Student: What are we starting from, and how does it sit?

Tutor: The target is a bacterial VOC domain-containing protein, and the design is a 67-residue minibinder. All structures and binding effects here are computational predictions, not measurements.

Student: Here is the target: MAELKHLNITVKDTAATAEMLCDLFGWKIRWEGASIFDGHSVHVGSPTTYLALYSPPTDTDTAAESYHRRAGLNHVGITVDDLDATEAKVKGHGYVPNSHQNYEPGRRFYFDDENGIEFEVVSYS

And here is the starting binder: SRNIEDMSIEELEIAIEDMEDVITDWAFALGKRIRSGKATESEISNFAKLLAEYAEAKAVLAAKKSQ

Predicted starting complex, target first:
């Protein structure tokens, strides 16, 4: 059975984004270090699935609007056990939760990070 | 970055898995850049550091598994 192993995503600051993901989702750093094209990489996630965060040595543009662009990343969906606790942490990082849905299946909200990545946070508990 | 000697067996296995993938991709890309004259000294040096980190992680893992 083929499984999604990782996504590789360009971010402004690999350490900052990884720290946020570890705090919000209980993820761990799998590996970090210098990377191709004089960039930096952090692999952050679970023992089996992760985000490969990459930053080049030069400044980067914020993500373009994605819903009308082929290969656009519209959101990253993540299941959590305690949605309210996660939302409090999201607010603590200065992000603005939105689009709350409290009907089956599950409860969820969305937020955008400083890179323009939209996260869909869902609990089925 | 984390101190390799302090990592658990599970943490080392995960880091080694990821380093093997990174080394494979980077070696191929760096070879092309060397042939075209685009490789920088820092790119080559950083690849050597990655290889050294990998070798250390493998040695520490083997030592921990033998305890």
């Amino acid at each position: 059975m083929a499984e999604l192993k990782h996504l590789n995503i360009t971010v402004k600051d690999t350490a900052a984004t990884a720290e946020m993901l570890c705090d919000l989702f209980g993820w761990k750093i799998r590996w970090e270090g210098a990377s191709i094209f004089d960039g930096h990489s952090v692999h952050v996630g679970s023992p089996t699935t992760y985000l490969a965060l990459y930053s080049p040595p030069t400044d980067t543009d914020t993500a373009a609007e994605s819903y009308h662009r082929r290969a656009g990343l519209n959101h990253v969906g993540i299941t959590v056990d305690d949605l309210d606790a996660t939302e409090a942490k999201v607010k603590g990082h200065g992000y603005v939760p939105n689009s709350h849905q409290n009907y089956e299946p599950g409860r969820r909200f969305y937020f955008d990070d400083e890179n323009g990545i939209e996260f869909e946070v869902v609990s089925y508990s | 970055s984390r101190n390799i000697e302090d990592m658990s067996i599970e943490e080392l296995e995960i880091a080694i898995e990821d380093m093997e993938d990174v080394i494979t991709d980077w070696a191929f890309a760096l070879g092309k850049r060397i042939r075209s004259g685009k490789a920088t000294e820092s790119e080559i040096s950083n690849f050597a550091k990655l290889l050294a980190e990998y070798a250390e992680a493998k040695a520490v893992l083997a030592a921990k598994k033998s305890q």

Tutor: Two binder helices meet a site made mostly of strands. On the first, Ile14 rests against target Arg30 and Pro47, Asp18 pairs with Arg30 and hydrogen-bonds to His43, and Asp21 pairs with Lys5. Binder Met19 and Val22, with Leu50 from the second helix, cover target Trp31. Farther along, binder Trp26, Ala29 and Arg33 follow the target from Ala34 to Phe37, while Thr40, Ser42 and Glu43 gather around target Asp38.

Student: How does the binder fare with Asp18Tyr/Arg33Glu?

Tutor: Computed binding goes down sharply, and no reliable pose emerges. Asp18 has a salt bridge to target Arg30 and a hydrogen bond to His43, and Arg33 touches target Phe37. A bulky tyrosine may not fit that polar spot, though the charge reversal at 33 could also contribute.

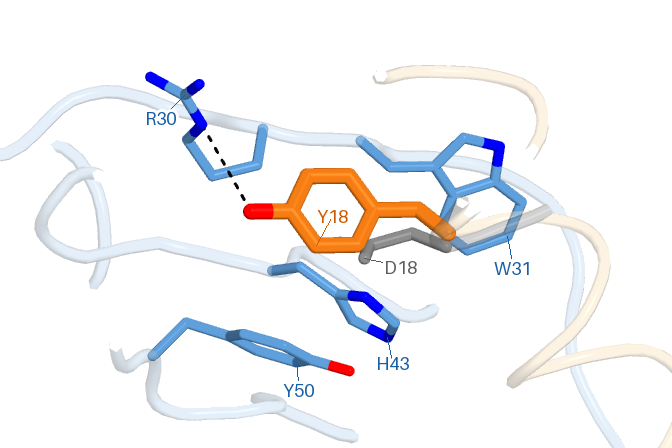
Asp18Tyr beside target Arg30, Trp31, His43 and Tyr50, with the old side chain gray, the new one orange and the target's residues blue. These views use one predicted model apiece and draw its polar contacts as dashes; the discussion ignores those that don't recur across predictions.

Student: What about Asp25Glu/Ala29Phe?

Tutor: This candidate is superior by the score and becomes the running best. Ala29 reaches only target Ile36, whereas phenylalanine also meets Phe37, plausibly covering more hydrophobic surface. Neither acid at 25 makes a lasting contact, and binder Glu43 loses a backbone hydrogen bond to target Asp38. The ring is the likelier cause, but it isn't isolated.

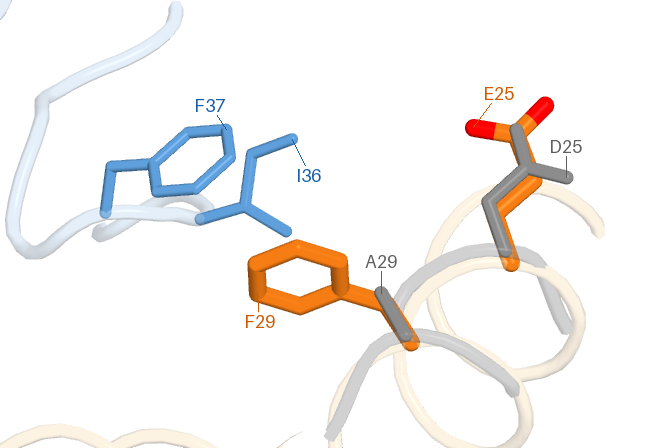
Ala29Phe and Asp25Glu with target Ile36 and Phe37.

Student: And Ala15Tyr/Val22Tyr on top of that?

Tutor: It is far inferior by the score, with no trustworthy placement on the target. Ala15 only grazes target Arg30, and Val22 sits against Trp31. Two large rings replacing small side chains may crowd the helix away from that surface.

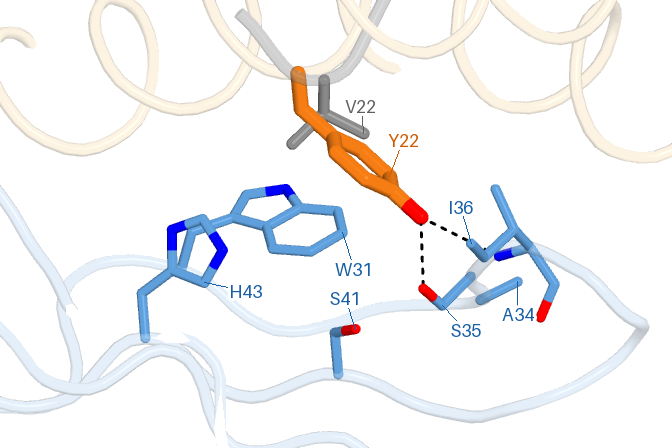
Val22Tyr near target Trp31, Ala34, Ser35, Ile36 and His43.

Student: What does Glu10Pro/Ala15Leu do?

Tutor: Computed binding stays about level, so the running best stands. Leu15 reaches target Trp31, while Pro10 gives up the glutamate's faint touch on target Pro47. Position 15 evidently has room for leucine, but the added contact brings no net benefit in this pair.

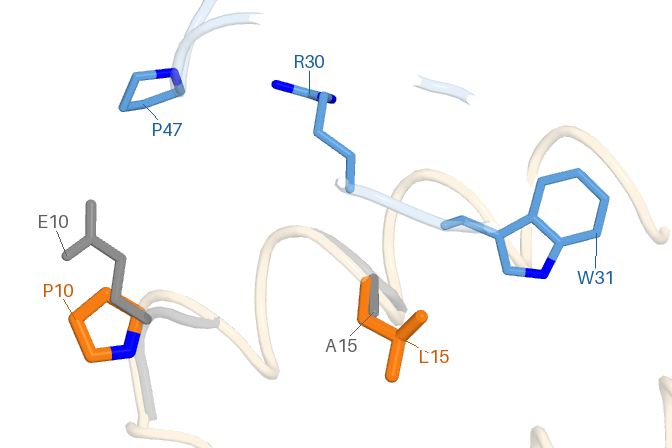
Ala15Leu and Glu10Pro with target Arg30, Trp31 and Pro47.

Student: How about Ile14Gln/Asn46Val?

Tutor: Computed binding goes down a long way. Gln14 keeps the contact with target Arg30 but loses Pro47, and Val46 touches target Ala34 just as asparagine does. Binder Asp18 also trades packing against target His43 for Trp31. Perhaps the nonpolar isoleucine seats this end of the helix better, although valine may share the blame.

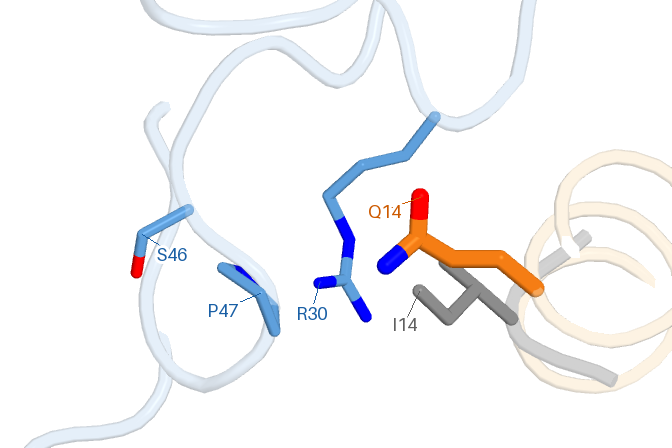
Ile14Gln near target Arg30, Ser46 and Pro47.

Student: What happens with Thr40Val/Glu43Arg?

Tutor: The score is essentially unchanged, and neither change is kept. Arginine turns a like-charge encounter with target Asp38 into a salt bridge. However, binder Ser42 loses its hydrogen bond to Asp38, and Val40 lacks even threonine's light touch there, so gains and losses may cancel.

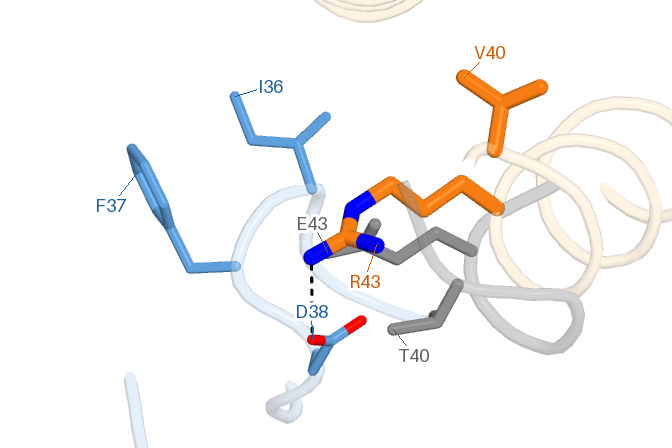
Glu43Arg and Thr40Val beside target Ile36, Phe37 and Asp38.

Student: And Asp18Trp/Ser42Arg?

Tutor: That is much inferior by the score, and the pose becomes uncertain. The changes remove Asp18's polar links to target Arg30 and His43, and Ser42's hydrogen bond to target Asp38. Both candidates with a large aromatic at 18 lose their pose, which suggests limited room, though each carries a second change.

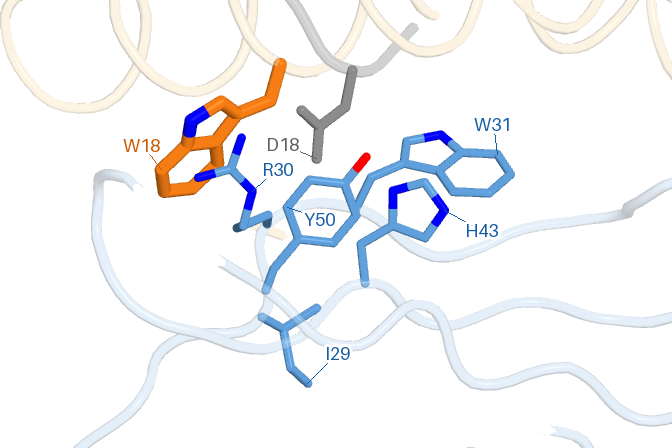
Asp18Trp among target Ile29, Arg30, Trp31, His43 and Tyr50.

Student: What comes of Arg2Met/Glu17Asp/Asp18Ser/Trp26Met?

Tutor: Computed binding goes up, and all four changes carry forward. Small Ser18 hydrogen-bonds to target Arg30 and His43. Asp17 forms salt bridges with target Lys5 and Arg30, which the glutamate only brushes, so the charge pairing moves over by one residue. Met2 swaps a hydrogen bond to Arg30's backbone for contact with target Trp31, while Met26 lies more lightly on the target than tryptophan. New hydrogen bonds also join binder Asp21 to target Tyr50 and binder Glu53 to Trp31. The richer polar network may explain the gain, but no single change can claim it.

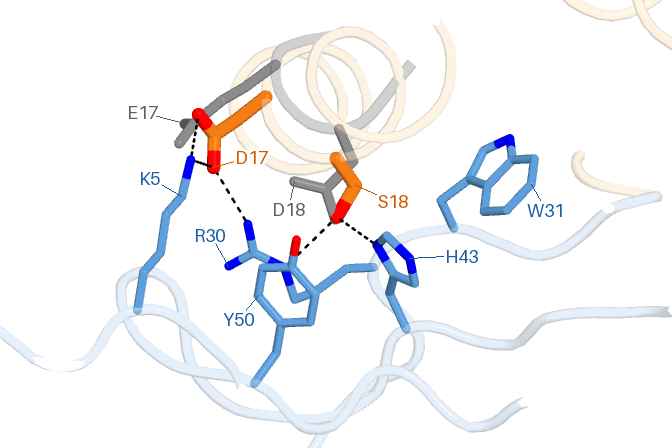
Asp18Ser and Glu17Asp with target Lys5, Arg30, Trp31, His43 and Tyr50.

Student: What about Ala27Gly/Phe28Glu?

Tutor: It is superior by the score, giving a new running best. Neither position holds a contact with the target before or after, and binder Glu25 loses a touch on target Ile36 that appears in the previous candidate. The contacts don't explain this gain.

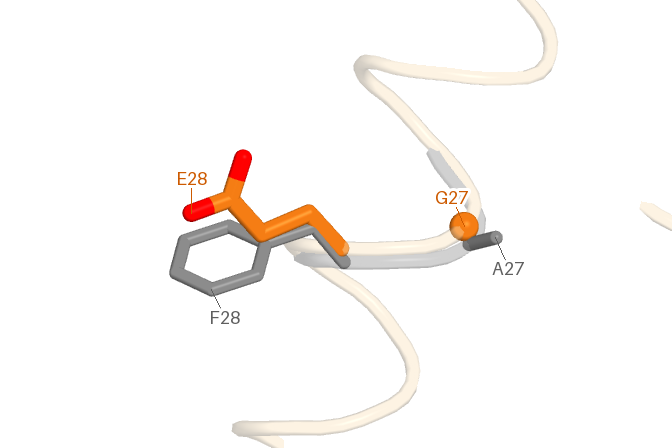
Ala27Gly and Phe28Glu, with no target residue close enough to draw.

Student: How does Ile14Glu/Phe29Leu/Glu43Arg turn out?

Tutor: Computed binding goes down steeply. Glu14 still meets target Arg30 and Pro47 and adds a backbone hydrogen bond to Arg30. Leu29 retains target Ile36 and Phe37, and Arg43 pairs with target Asp38. Those contacts give no clear reason for the drop. Since Arg43 is tolerated in an earlier pair, suspicion falls more on the charge at 14 or the missing ring at 29.

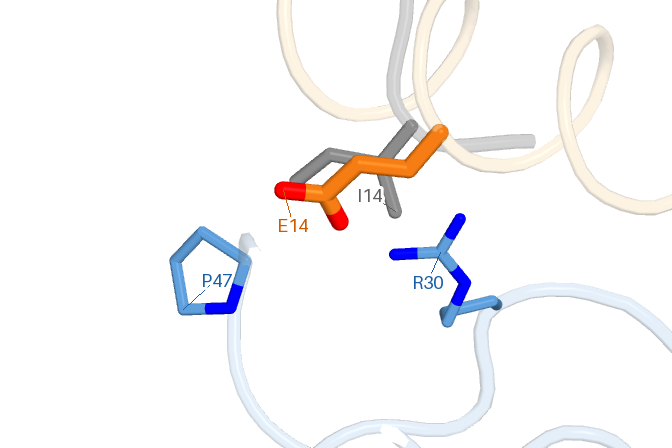
Ile14Glu beside target Arg30 and Pro47.

Student: And Ile14Arg/Glu17 in place of Asp17, with Asp21Glu/Glu53Ile: that is, Ile14Arg/Asp17Glu/Asp21Glu/Glu53Ile?

Tutor: By the score, it is far inferior. Arg14 puts a positive charge beside target Arg30. Glu17 keeps its salt bridge to Arg30 but loses target Lys5, while Glu21 keeps Lys5 but loses target Tyr50. Ile53 cannot hydrogen-bond to target Trp31. Any of these could matter, and the longer acids seem to match the site less well.

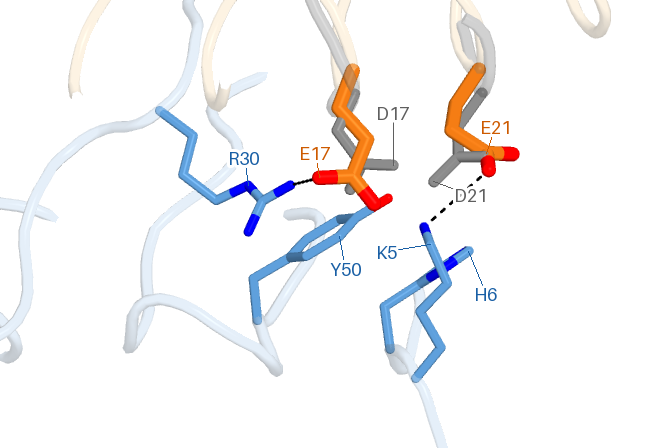
Asp21Glu and Asp17Glu with target Lys5, His6, Arg30 and Tyr50.

Student: What is the result of Asp21Thr/Phe29His?

Tutor: Computed binding goes down. Threonine merely skims target Lys5, His6 and Tyr50, giving up the aspartate's salt bridge and hydrogen bond. His29 still touches target Ile36 and Phe37, but its more polar ring may suit them less.

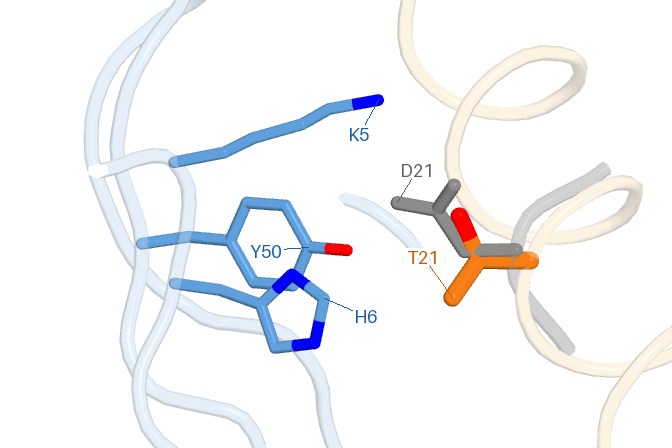
Asp21Thr near target Lys5, His6 and Tyr50.

Student: How about Met19Arg/Phe29Met?

Tutor: The candidate is inferior by the score. Met29 holds target Ile36 but lets go of Phe37. Arg19 lies against target Trp31, as methionine does, but brings a charge, and binder Glu53's hydrogen bond to Trp31 disappears. Either disturbance could account for the decline.

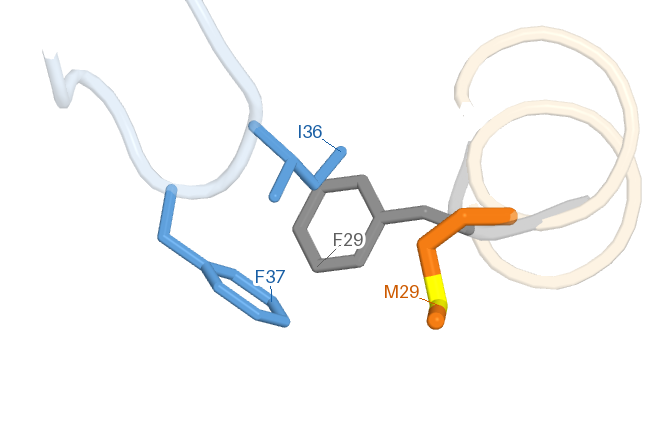
Phe29Met with target Ile36 and Phe37.

Student: And Asp21Glu/Glu43Lys?

Tutor: Computed binding goes down by a wide margin. Glu21 rests against target His6, losing the links to Lys5 and Tyr50, and Lys43's new salt bridge with target Asp38 doesn't make up for the losses. Every replacement at 21 forfeits the Tyr50 hydrogen bond, so aspartate's length probably matters along with its charge.

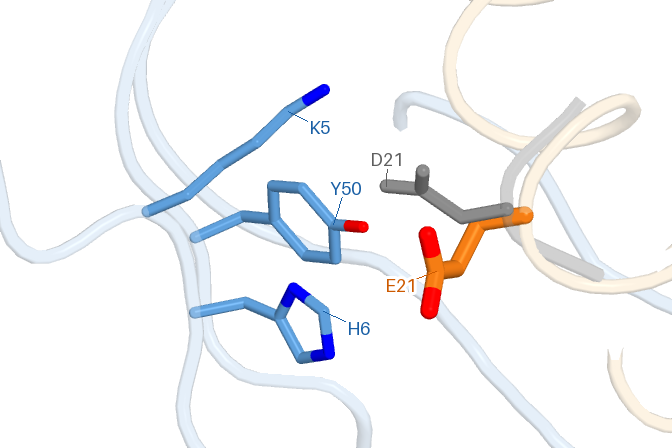
Asp21Glu beside target Lys5, His6 and Tyr50.

Student: What does Val22Pro/Arg33Ile do?

Tutor: It is greatly inferior by the score and finds no dependable pose. Arg33 has no lasting target contact in the running best, but Val22 sits on target Trp31. Proline lacks the backbone hydrogen a helix needs, so it may distort the helix in the middle of the interface.

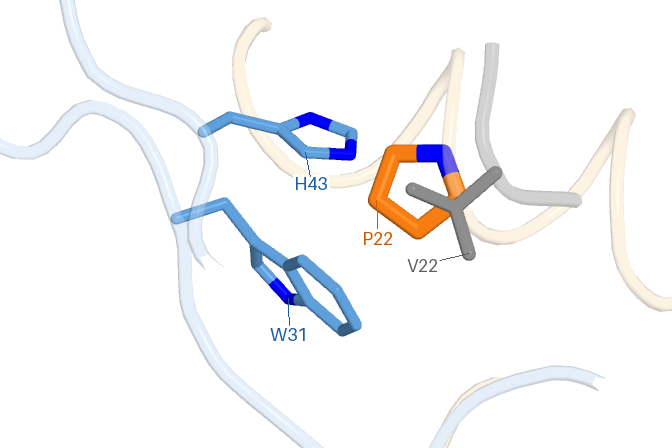
Val22Pro near target Trp31 and His43.

Student: What about Ile14Pro/Phe29Asp/Glu53Asp?

Tutor: Here computed binding goes down. Pro14 keeps target Arg30 and Pro47 and adds a backbone hydrogen bond to Arg30, though it may strain the helix. Asp29 loses target Phe37 and sets a charge against hydrophobic Ile36. The shorter Asp53 no longer bonds to target Trp31. Their shares can't be separated.

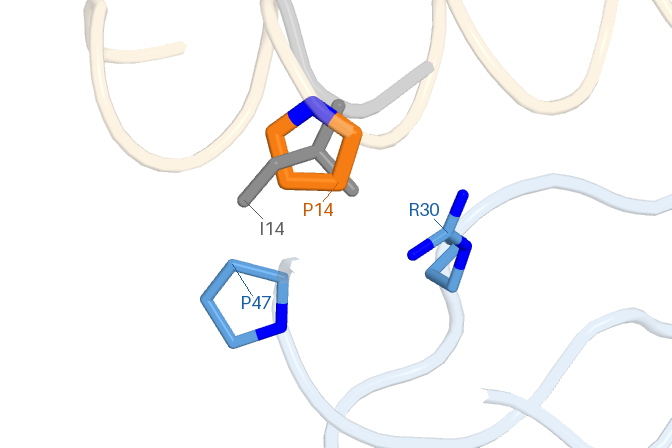
Ile14Pro with target Arg30 and Pro47.

Student: And Asp6Ala/Phe47Tyr/Lys65Arg?

Tutor: Computed binding goes up, making this the running best. None of these positions has a persistent target contact, before or after. Binder Asn46, next to Tyr47, gains a hydrogen bond to target Asp38, so an indirect adjustment is possible, but the cause is unclear.

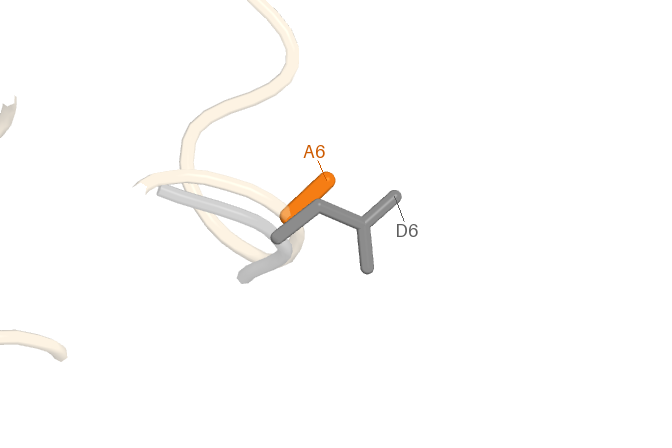
Asp6Ala, with no target residue near enough to draw.

Student: Which design is best overall?

Tutor: That one. It combines Asp25Glu/Ala29Phe, Arg2Met/Glu17Asp/Asp18Ser/Trp26Met, Ala27Gly/Phe28Glu and Asp6Ala/Phe47Tyr/Lys65Arg. Its computed binding is far above the start's, and its interface is predicted with confidence.

Its sequence is: SMNIEAMSIEELEIAIDSMEDVITEMGEFLGKRIRSGKATESEISNYAKLLAEYAEAKAVLAAKRSQ

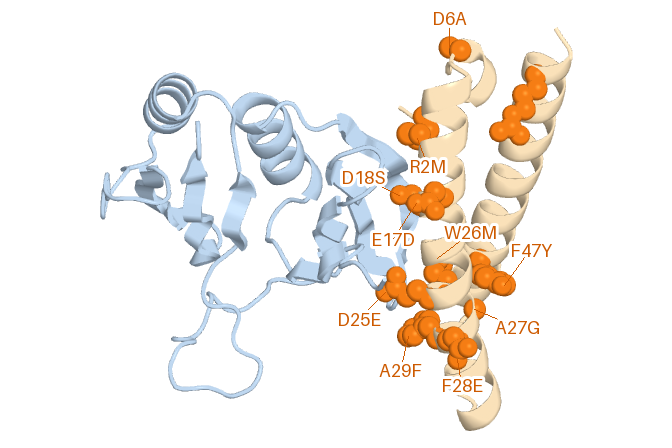
The whole final complex, with the target pale blue, the binder pale orange and side chains that differ from the start as orange spheres.

Student: So what does this target want from a binder?

Tutor: Changes always come in groups here, so each preference is an inference. The predictions favor short polar side chains facing target Lys5, Arg30, His43 and Tyr50: aspartate at binder positions 17 and 21, with serine at 18. Around these they favor hydrophobic cover, with Ile14 on target Arg30 and Pro47, and Met2, Met19, Val22 and Leu50 on target Trp31. Phenylalanine at 29 spans target Ile36 and Phe37, and binder Ser42 and Asn46 offer hydrogen bonds to target Asp38.

They disfavor large aromatics at binder 18 or 22, proline at 14 or 22, polar or charged residues at 14, longer acids at 17 and 21, and giving up Phe29. A positive residue at 43 pairs with target Asp38, yet no candidate carrying one comes out ahead, so a new salt bridge is no assurance of better predicted binding.